Q: The target is a bacterial ubiquitin-like domain-containing protein.

Target sequence: MDNPNKPHRSLKVIVIYPPAANPFQDEIVSREETVGALKKRVLVAFGLTEGPQPDGSTTTYTLHHGKDELTDPSQSLGAIAGDKPVLQLKLAQQVTQGDGR

Starting antibody Fv, each chain numbered sequentially: VH: DVQLQESGPSLVKPSQTLSLTCSVTGDSISRNYWSWIRKFPGNRLEYMGYVSNRGSTDYNPSLKSRISITRDTSKNQYYLDLNSVTTEDTATYYCANDFLQYWGQGTLVTVSA VL: DIVLTQSPATLSVTPGNSVSLSCRASQSVDFALHWYQQKSHESPRLLIKATDYRVSGIPSRFSGSGSGTDFTLSINSVETEDFGMYFCQQSYSLPYTFGGGTKLEIK

Predicted complex (target, then binder):
Amino acid sequence: MDNPNKPHRSLKVIVIYPPAANPFQDEIVSREETVGALKKRVLVAFGLTEGPQPDGSTTTYTLHHGKDELTDPSQSLGAIAGDKPVLQLKLAQQVTQGDGR
Amino acid sequence: DVQLQESGPSLVKPSQTLSLTCSVTGDSISRNYWSWIRKFPGNRLEYMGYVSNRGSTDYNPSLKSRISITRDTSKNQYYLDLNSVTTEDTATYYCANDFLQYWGQGTLVTVSA
Amino acid sequence: DIVLTQSPATLSVTPGNSVSLSCRASQSVDFALHWYQQKSHESPRLLIKATDYRVSGIPSRFSGSGSGTDFTLSINSVETEDFGMYFCQQSYSLPYTFGGGTKLEIK
Repeated sequence: MDNPNKPHRSLKVIVIYPPAANPFQDEIVSREETVGALKKRVLVAFGLTEGPQPDGSTTTYTLHHGKDELTDPSQSLGAIAGDKPVLQLKLAQQVTQGDGR
Repeated sequence: DVQLQESGPSLVKPSQTLSLTCSVTGDSISRNYWSWIRKFPGNRLEYMGYVSNRGSTDYNPSLKSRISITRDTSKNQYYLDLNSVTTEDTATYYCANDFLQYWGQGTLVTVSA
Repeated sequence: DIVLTQSPATLSVTPGNSVSLSCRASQSVDFALHWYQQKSHESPRLLIKATDYRVSGIPSRFSGSGSGTDFTLSINSVETEDFGMYFCQQSYSLPYTFGGGTKLEIK
């Protein structure tokens, strides 16, 4: 996998959160970064927090590549992007009502 | 509230450099990406390029090496320079944020002798 | 460059009726397809971002759908203020590109 004579290709990551006026963008991302690590950085950049809200609901966020939800937080971004130099994702808010009763 | 406003000459002679300024209020240009778009006669829109929050740029290949987008964070302005213009560069020029949600009012630049 | 083909070029409609505007991409743009309205002497106005997200302040009669290469802007019960040009735009790959537009006009 690593070739000392071959330059590593950087990955540009774009995450669209439709309520936000600007996307998250990082032009130099390691292909080894995980979905979970990216999600944490993205939530910080948008000023978003997961968990219980004052109205009793619970807010979480999911990352999507096309129509597919990225459910494995350990999956590398490089595996998702394949040979492409740019990975474009969508962040979606998930709201669930009060307690599980 | 984010507002953008274009300024610059409305008439430029062929072979000269078209230079425009976008003044931004309500946000710091150092925090976001900022774009230039133009609309030709006949309703064709062309994305020209952006300057990033780190000052890096990416340009439409159709403009080759004629385009330069720069910024001055102390004035909260960014700029378009398009050199060696021809009559085919006559268009309304817009500045906008990266997602093209906030647009300036547009400024018509005519290239003619 | 990704080519966006809008059809029809002109769409004549009586107010109160519903319409659909088509945008077809020359290759997949995934969900990164956006819709704009532009009236004479105004800047483009973003209506729908990311296929189906209606921007705050846009009337609920506007909706977007589609995926990949085929996208639709729907306007239910067209109102007189809706007449003008409509453009699709992709942000999937640089250079970003716009469709050639659909003119929505009164019948």

All structures and binding effects here are computed, and none is measured.

What does light-chain A32V do?

A: Predicted affinity is higher. Ala32, in CDR-L1, only grazes target Gln88, whereas valine rests against target Ile16. The larger nonpolar side chain probably reaches a hydrophobic surface that alanine leaves uncovered. This design becomes the parent, the basis for further edits.

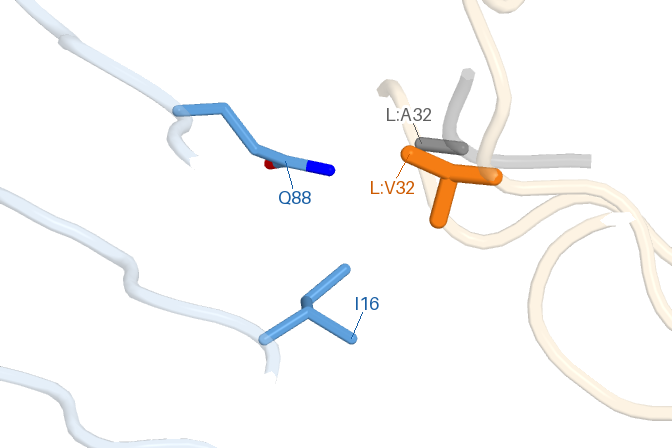
Light-chain A32V near target Ile16 and Gln88, with the old side chain gray, the new one orange and target residues blue. In every panel, a dashed line is a polar contact in that particular model; some don't hold up in repeat predictions, and the text doesn't count them.

Q: What about heavy-chain N32Q with D98S?

A: The pair is predicted to boost binding. In CDR-H1, Gln32 keeps Asn32's contact with target Asn22 but not its hydrogen bond. In CDR-H3, Asp98 lies against target Pro23 and hydrogen-bonds to Gln25, while Ser98 bonds to Asn22 instead. A neutral side chain may be easier to bury there, but neither edit can be credited alone. Both join the parent.

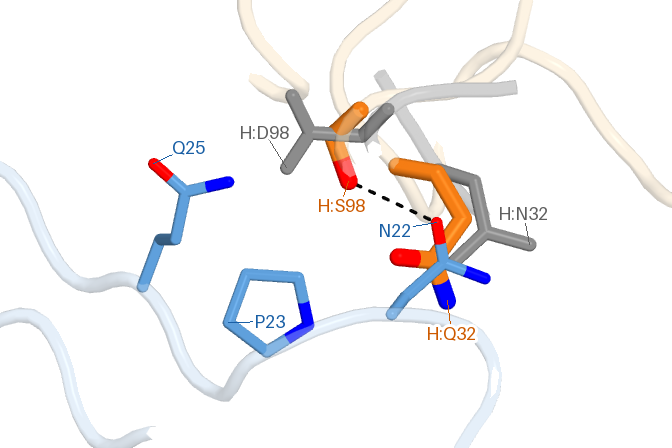
Heavy-chain N32Q and D98S with target Asn22, Pro23 and Gln25.

Q: And light-chain Y53L with S93K?

A: This design is far less likely to bind, by the model. Tyr53, in CDR-L2, covers target Pro18 and Pro19, while Ser93, in CDR-L3, has no lasting contact. The variant cannot be placed reliably, so its contacts are unknown. Aromatic rings stack well on proline, which makes the lost tyrosine a suspect. The parent stays.

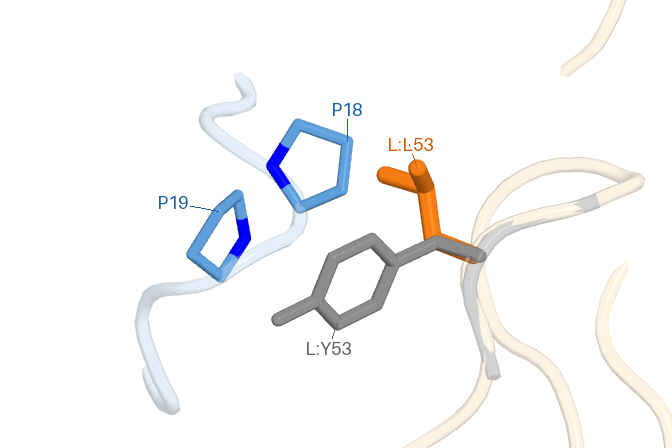
Light-chain Y53L, overlaid on the parent's pose, with target Pro18 and Pro19.

Q: How does heavy-chain S56R fare?

A: Predicted affinity is essentially unchanged. Ser56, in CDR-H2, hydrogen-bonds to target Glu27, and arginine lies along that glutamate and forms a salt bridge. Heavy-chain Gln32 also gains a bond to target Asn22. Desolvating and ordering a long charged side chain may cancel these gains. The edit is not kept.

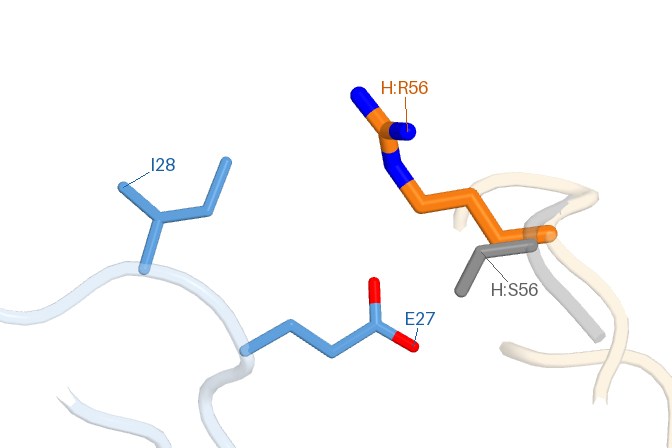
Heavy-chain S56R with target Glu27 and Ile28.

Q: What comes of heavy-chain Q101M with light-chain D30H?

A: They are expected to hurt binding. Met101, in CDR-H3, meets target Ala21 as glutamine does, and His30, in CDR-L1, skims target Gly66 as aspartate does. The contacts don't explain the decline, and both edits are dropped.

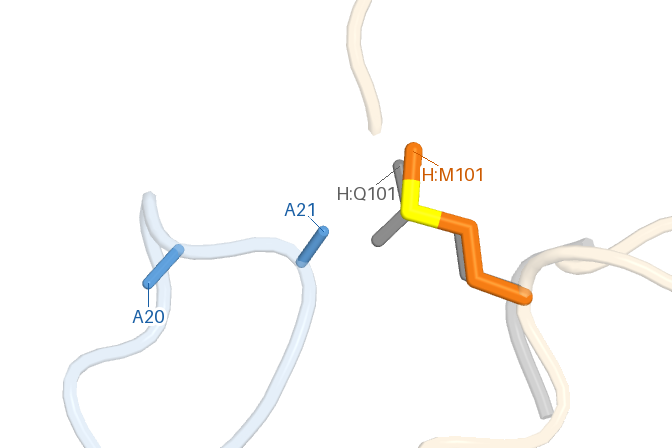
Heavy-chain Q101M with target Ala20 and Ala21.

Q: And heavy-chain N53F with light-chain Y53N?

A: Predicted affinity is much lower. Heavy-chain position 53, in CDR-H2, only brushes target Gln25 with either residue. Light-chain Asn53 still reaches target Pro18 but loses Pro19. A small polar side chain probably covers the prolines poorly, though the phenylalanine may share the blame. Neither is kept.

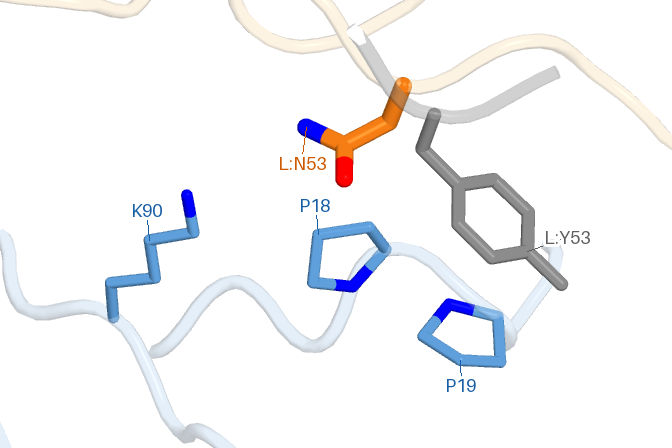
Light-chain Y53N with target Pro18, Pro19 and Lys90.

Q: What does heavy-chain R54L do?

A: Predicted binding holds about level. Arg54, in CDR-H2, forms a salt bridge with target Asp26, while leucine finds no consistent partner. Heavy-chain Ser56 also loses its bond to target Glu27. These polar contacts seem to add little, perhaps because water competes for them. The parent keeps arginine.

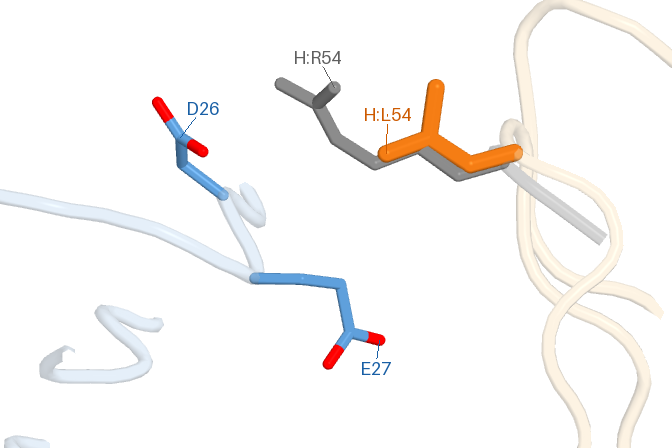
Heavy-chain R54L with target Asp26 and Glu27.

Q: What about heavy-chain Y33S with S52D?

A: Together they are predicted to diminish binding. Tyr33, in CDR-H1, lies against target Gln25 and Glu27 and hydrogen-bonds to the latter; serine just grazes Asn22 and Gln25. In CDR-H2, Asp52 puts a negative charge beside Glu27, which Ser52 only skims, and heavy-chain Ser56 loses its bond there. Lost ring contact and repulsion are both plausible causes. The pair is discarded.

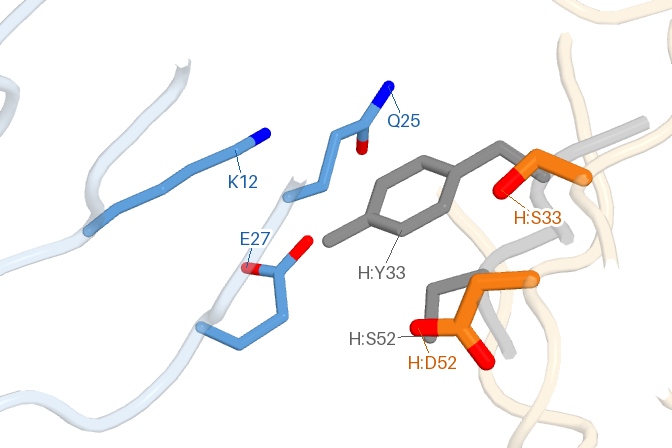
Heavy-chain Y33S and S52D with target Lys12, Gln25 and Glu27.

Q: And heavy-chain F99Y with light-chain Y53D?

A: Predicted affinity is far lower. Phe99, in CDR-H3, nestles among target Ile16, Ala21, Asn22 and Pro23, and Tyr53 covers Pro18 and Pro19. The variant has no dependable placement. An added hydroxyl might crowd the first site, and a charge might suit the prolines badly, but the effects can't be separated. The parent stands.

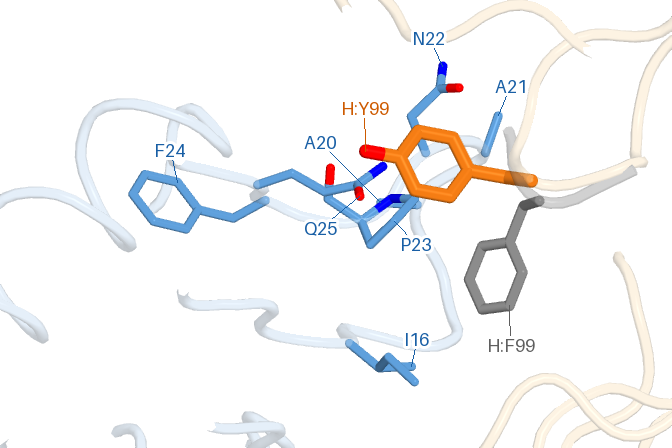
Heavy-chain F99Y, overlaid on the parent's pose, with target Ile16 and Ala20 through Gln25.

Q: What does light-chain Y53L do alone?

A: It is expected to hurt greatly. The contact with target Pro18 and Pro19 again gives way to an uncertain pose, so this edit suffices for a large loss without S93K. Leucine is hydrophobic, which suggests the prolines need tyrosine's broad, flat ring and not just a nonpolar neighbor. Tyr53 stays.

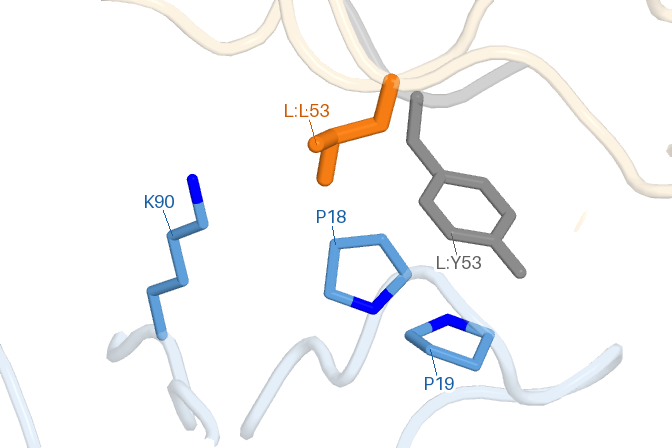
Light-chain Y53L, overlaid on the parent's pose, with target Pro18, Pro19 and Lys90.

Q: How do heavy-chain F99L and Y102F fare together?

A: The design is about as likely to bind as the parent, by the model. Leu99 gives up target Ile16 but retains Ala21, Asn22 and Pro23. Phe102, also in CDR-H3, rests on Ala21 as tyrosine does. Both sites appear to tolerate these nonpolar replacements, unless opposing effects cancel. Neither is adopted.

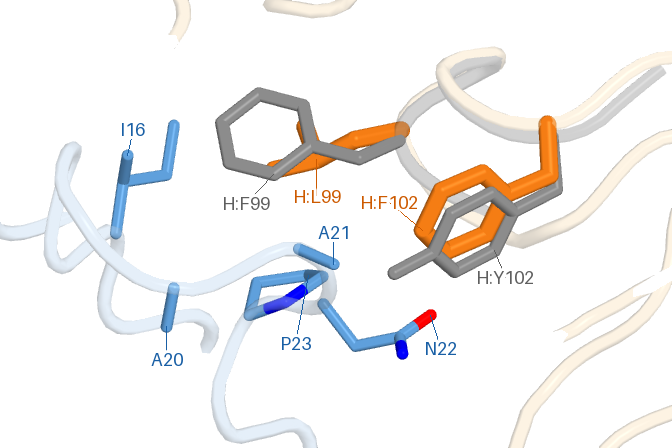
Heavy-chain F99L and Y102F with target Ile16 and Ala20 through Pro23.

Q: What about heavy-chain N97Y with light-chain S93T?

A: They are predicted to diminish binding sharply. Asn97, in CDR-H3, hydrogen-bonds to target Asn22 and the backbone of Ala21, whereas tyrosine holds no stable contact. Light-chain position 93 stays disengaged. Heavy-chain Tyr33 loses target Glu27, heavy-chain Gln32 trades packing for a bond to Asn22, and light-chain Tyr92 settles against target Gln88. A bulky ring disrupting a close polar fit is the likelier cause, though it isn't isolated. Both edits are dropped.

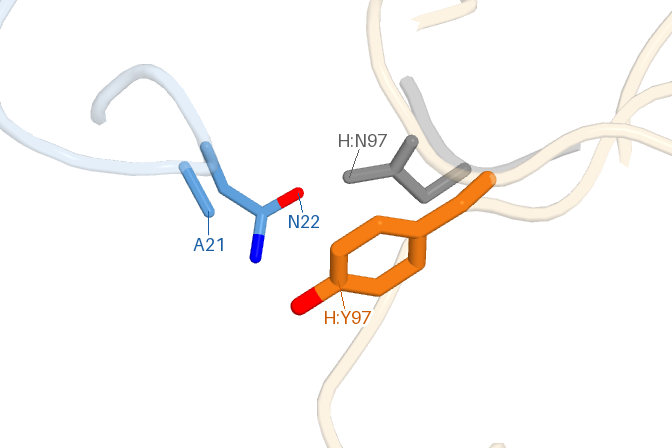
Heavy-chain N97Y with target Ala21 and Asn22.

Q: And heavy-chain Y33F with light-chain Y92N?

A: Predicted affinity is higher. Phe33 still lies against target Gln25 and Glu27 without tyrosine's hydrogen bond, suggesting that the ring matters more than the hydroxyl. In CDR-L3, Tyr92 bonds to target Gln88 through its backbone, while Asn92 can use its side-chain amide. Heavy-chain Arg54 also leaves target Asp26 for Ile28. Either edit could drive the gain, and both enter the parent.

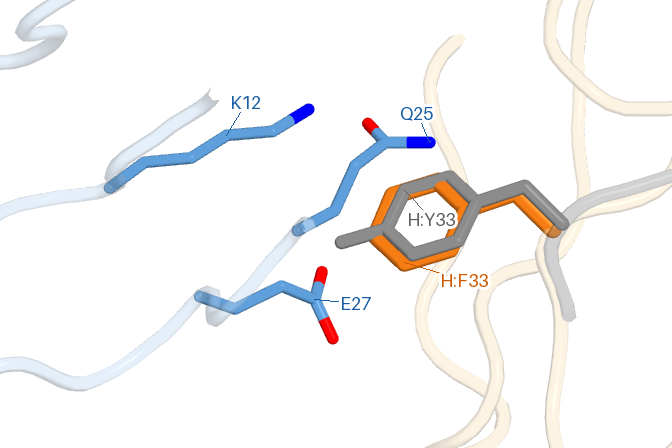
Heavy-chain Y33F with target Lys12, Gln25 and Glu27.

Q: What does heavy-chain Y102E do?

A: It is expected to hurt. Tyr102 rests on target Ala21, and glutamate makes no lasting contact, probably because a carboxylate favors water over a methyl group. Nearby, heavy-chain Asn97 loses its bond to target Asn22, and Ser98 switches from Gln25 to Asn22. Heavy-chain Arg54 regains target Asp26 and Phe99 regains Ala21, evidently without compensating. Tyrosine stays.

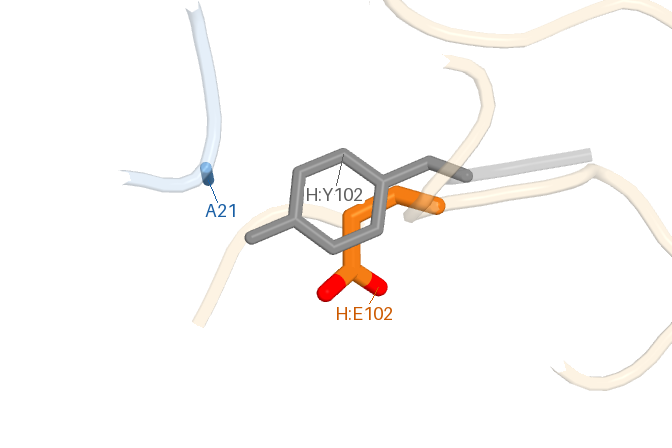
Heavy-chain Y102E with target Ala21.

Q: And heavy-chain Y102S with light-chain S91L?

A: Predicted affinity is lower. Ser102 loses target Ala21, and heavy-chain Asn97 loses its bond to that residue's backbone, although heavy-chain Arg54 and Ser98 pick up target Asp26 and Asn22, respectively. In CDR-L3, Leu91 only brushes target Gln88, as serine does. The missing ring fits the glutamate result, but leucine may contribute. Neither is kept.

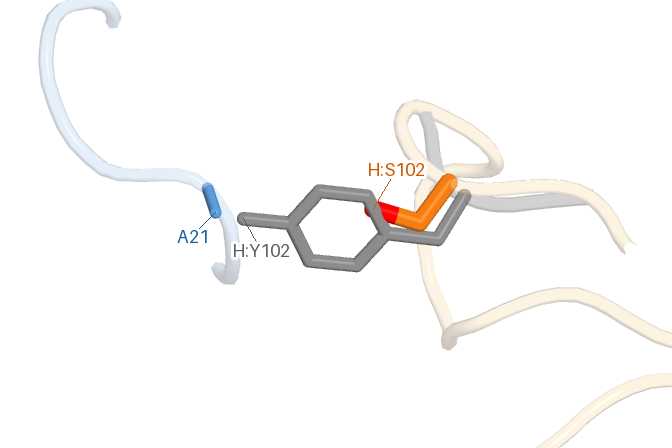
Heavy-chain Y102S with target Ala21.

Q: Which design is best overall?

A: The one combining heavy-chain N32Q, Y33F and D98S with light-chain A32V and Y92N. Its predicted affinity is far higher than at the start, and its interface is confidently modelled.

Final sequence: VH: DVQLQESGPSLVKPSQTLSLTCSVTGDSISRQFWSWIRKFPGNRLEYMGYVSNRGSTDYNPSLKSRISITRDTSKNQYYLDLNSVTTEDTATYYCANSFLQYWGQGTLVTVSA VL: DIVLTQSPATLSVTPGNSVSLSCRASQSVDFVLHWYQQKSHESPRLLIKATDYRVSGIPSRFSGSGSGTDFTLSINSVETEDFGMYFCQQSNSLPYTFGGGTKLEIK

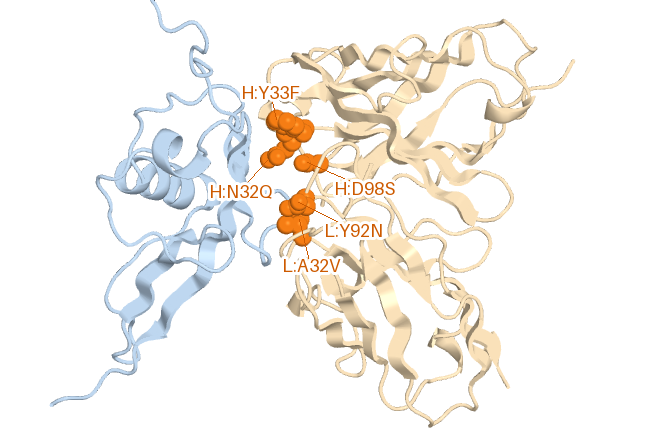
The final complex, with the target pale blue, the binder pale orange and side chains that differ from the start as orange spheres.

Q: What does this target want from a binder?

A: The predictions favor close coverage of its loop from Pro18 to Pro23. That means tyrosine at light-chain 53 over Pro18 and Pro19, an aromatic ring at heavy-chain 102 against Ala21, a sizable nonpolar residue at heavy-chain 99, and probably asparagine at heavy-chain 97 for hydrogen bonds. Light-chain Lys49 bonds to the loop's backbone, though no edit tests it.

Around that loop, they favor valine at light-chain 32 against target Ile16 and a ring at heavy-chain 33 over target Gln25 and Glu27. Neutral polar residues at heavy-chain 32 and 98 and light-chain 92 suit target Asn22, Gln25 and Gln88, on evidence from paired edits.

They argue against removing the rings at light-chain 53 or heavy-chain 102 and, less certainly, against bulk at heavy-chain 97 or an acid beside target Glu27. Salt bridges to target Asp26 or Glu27 bring little predicted benefit.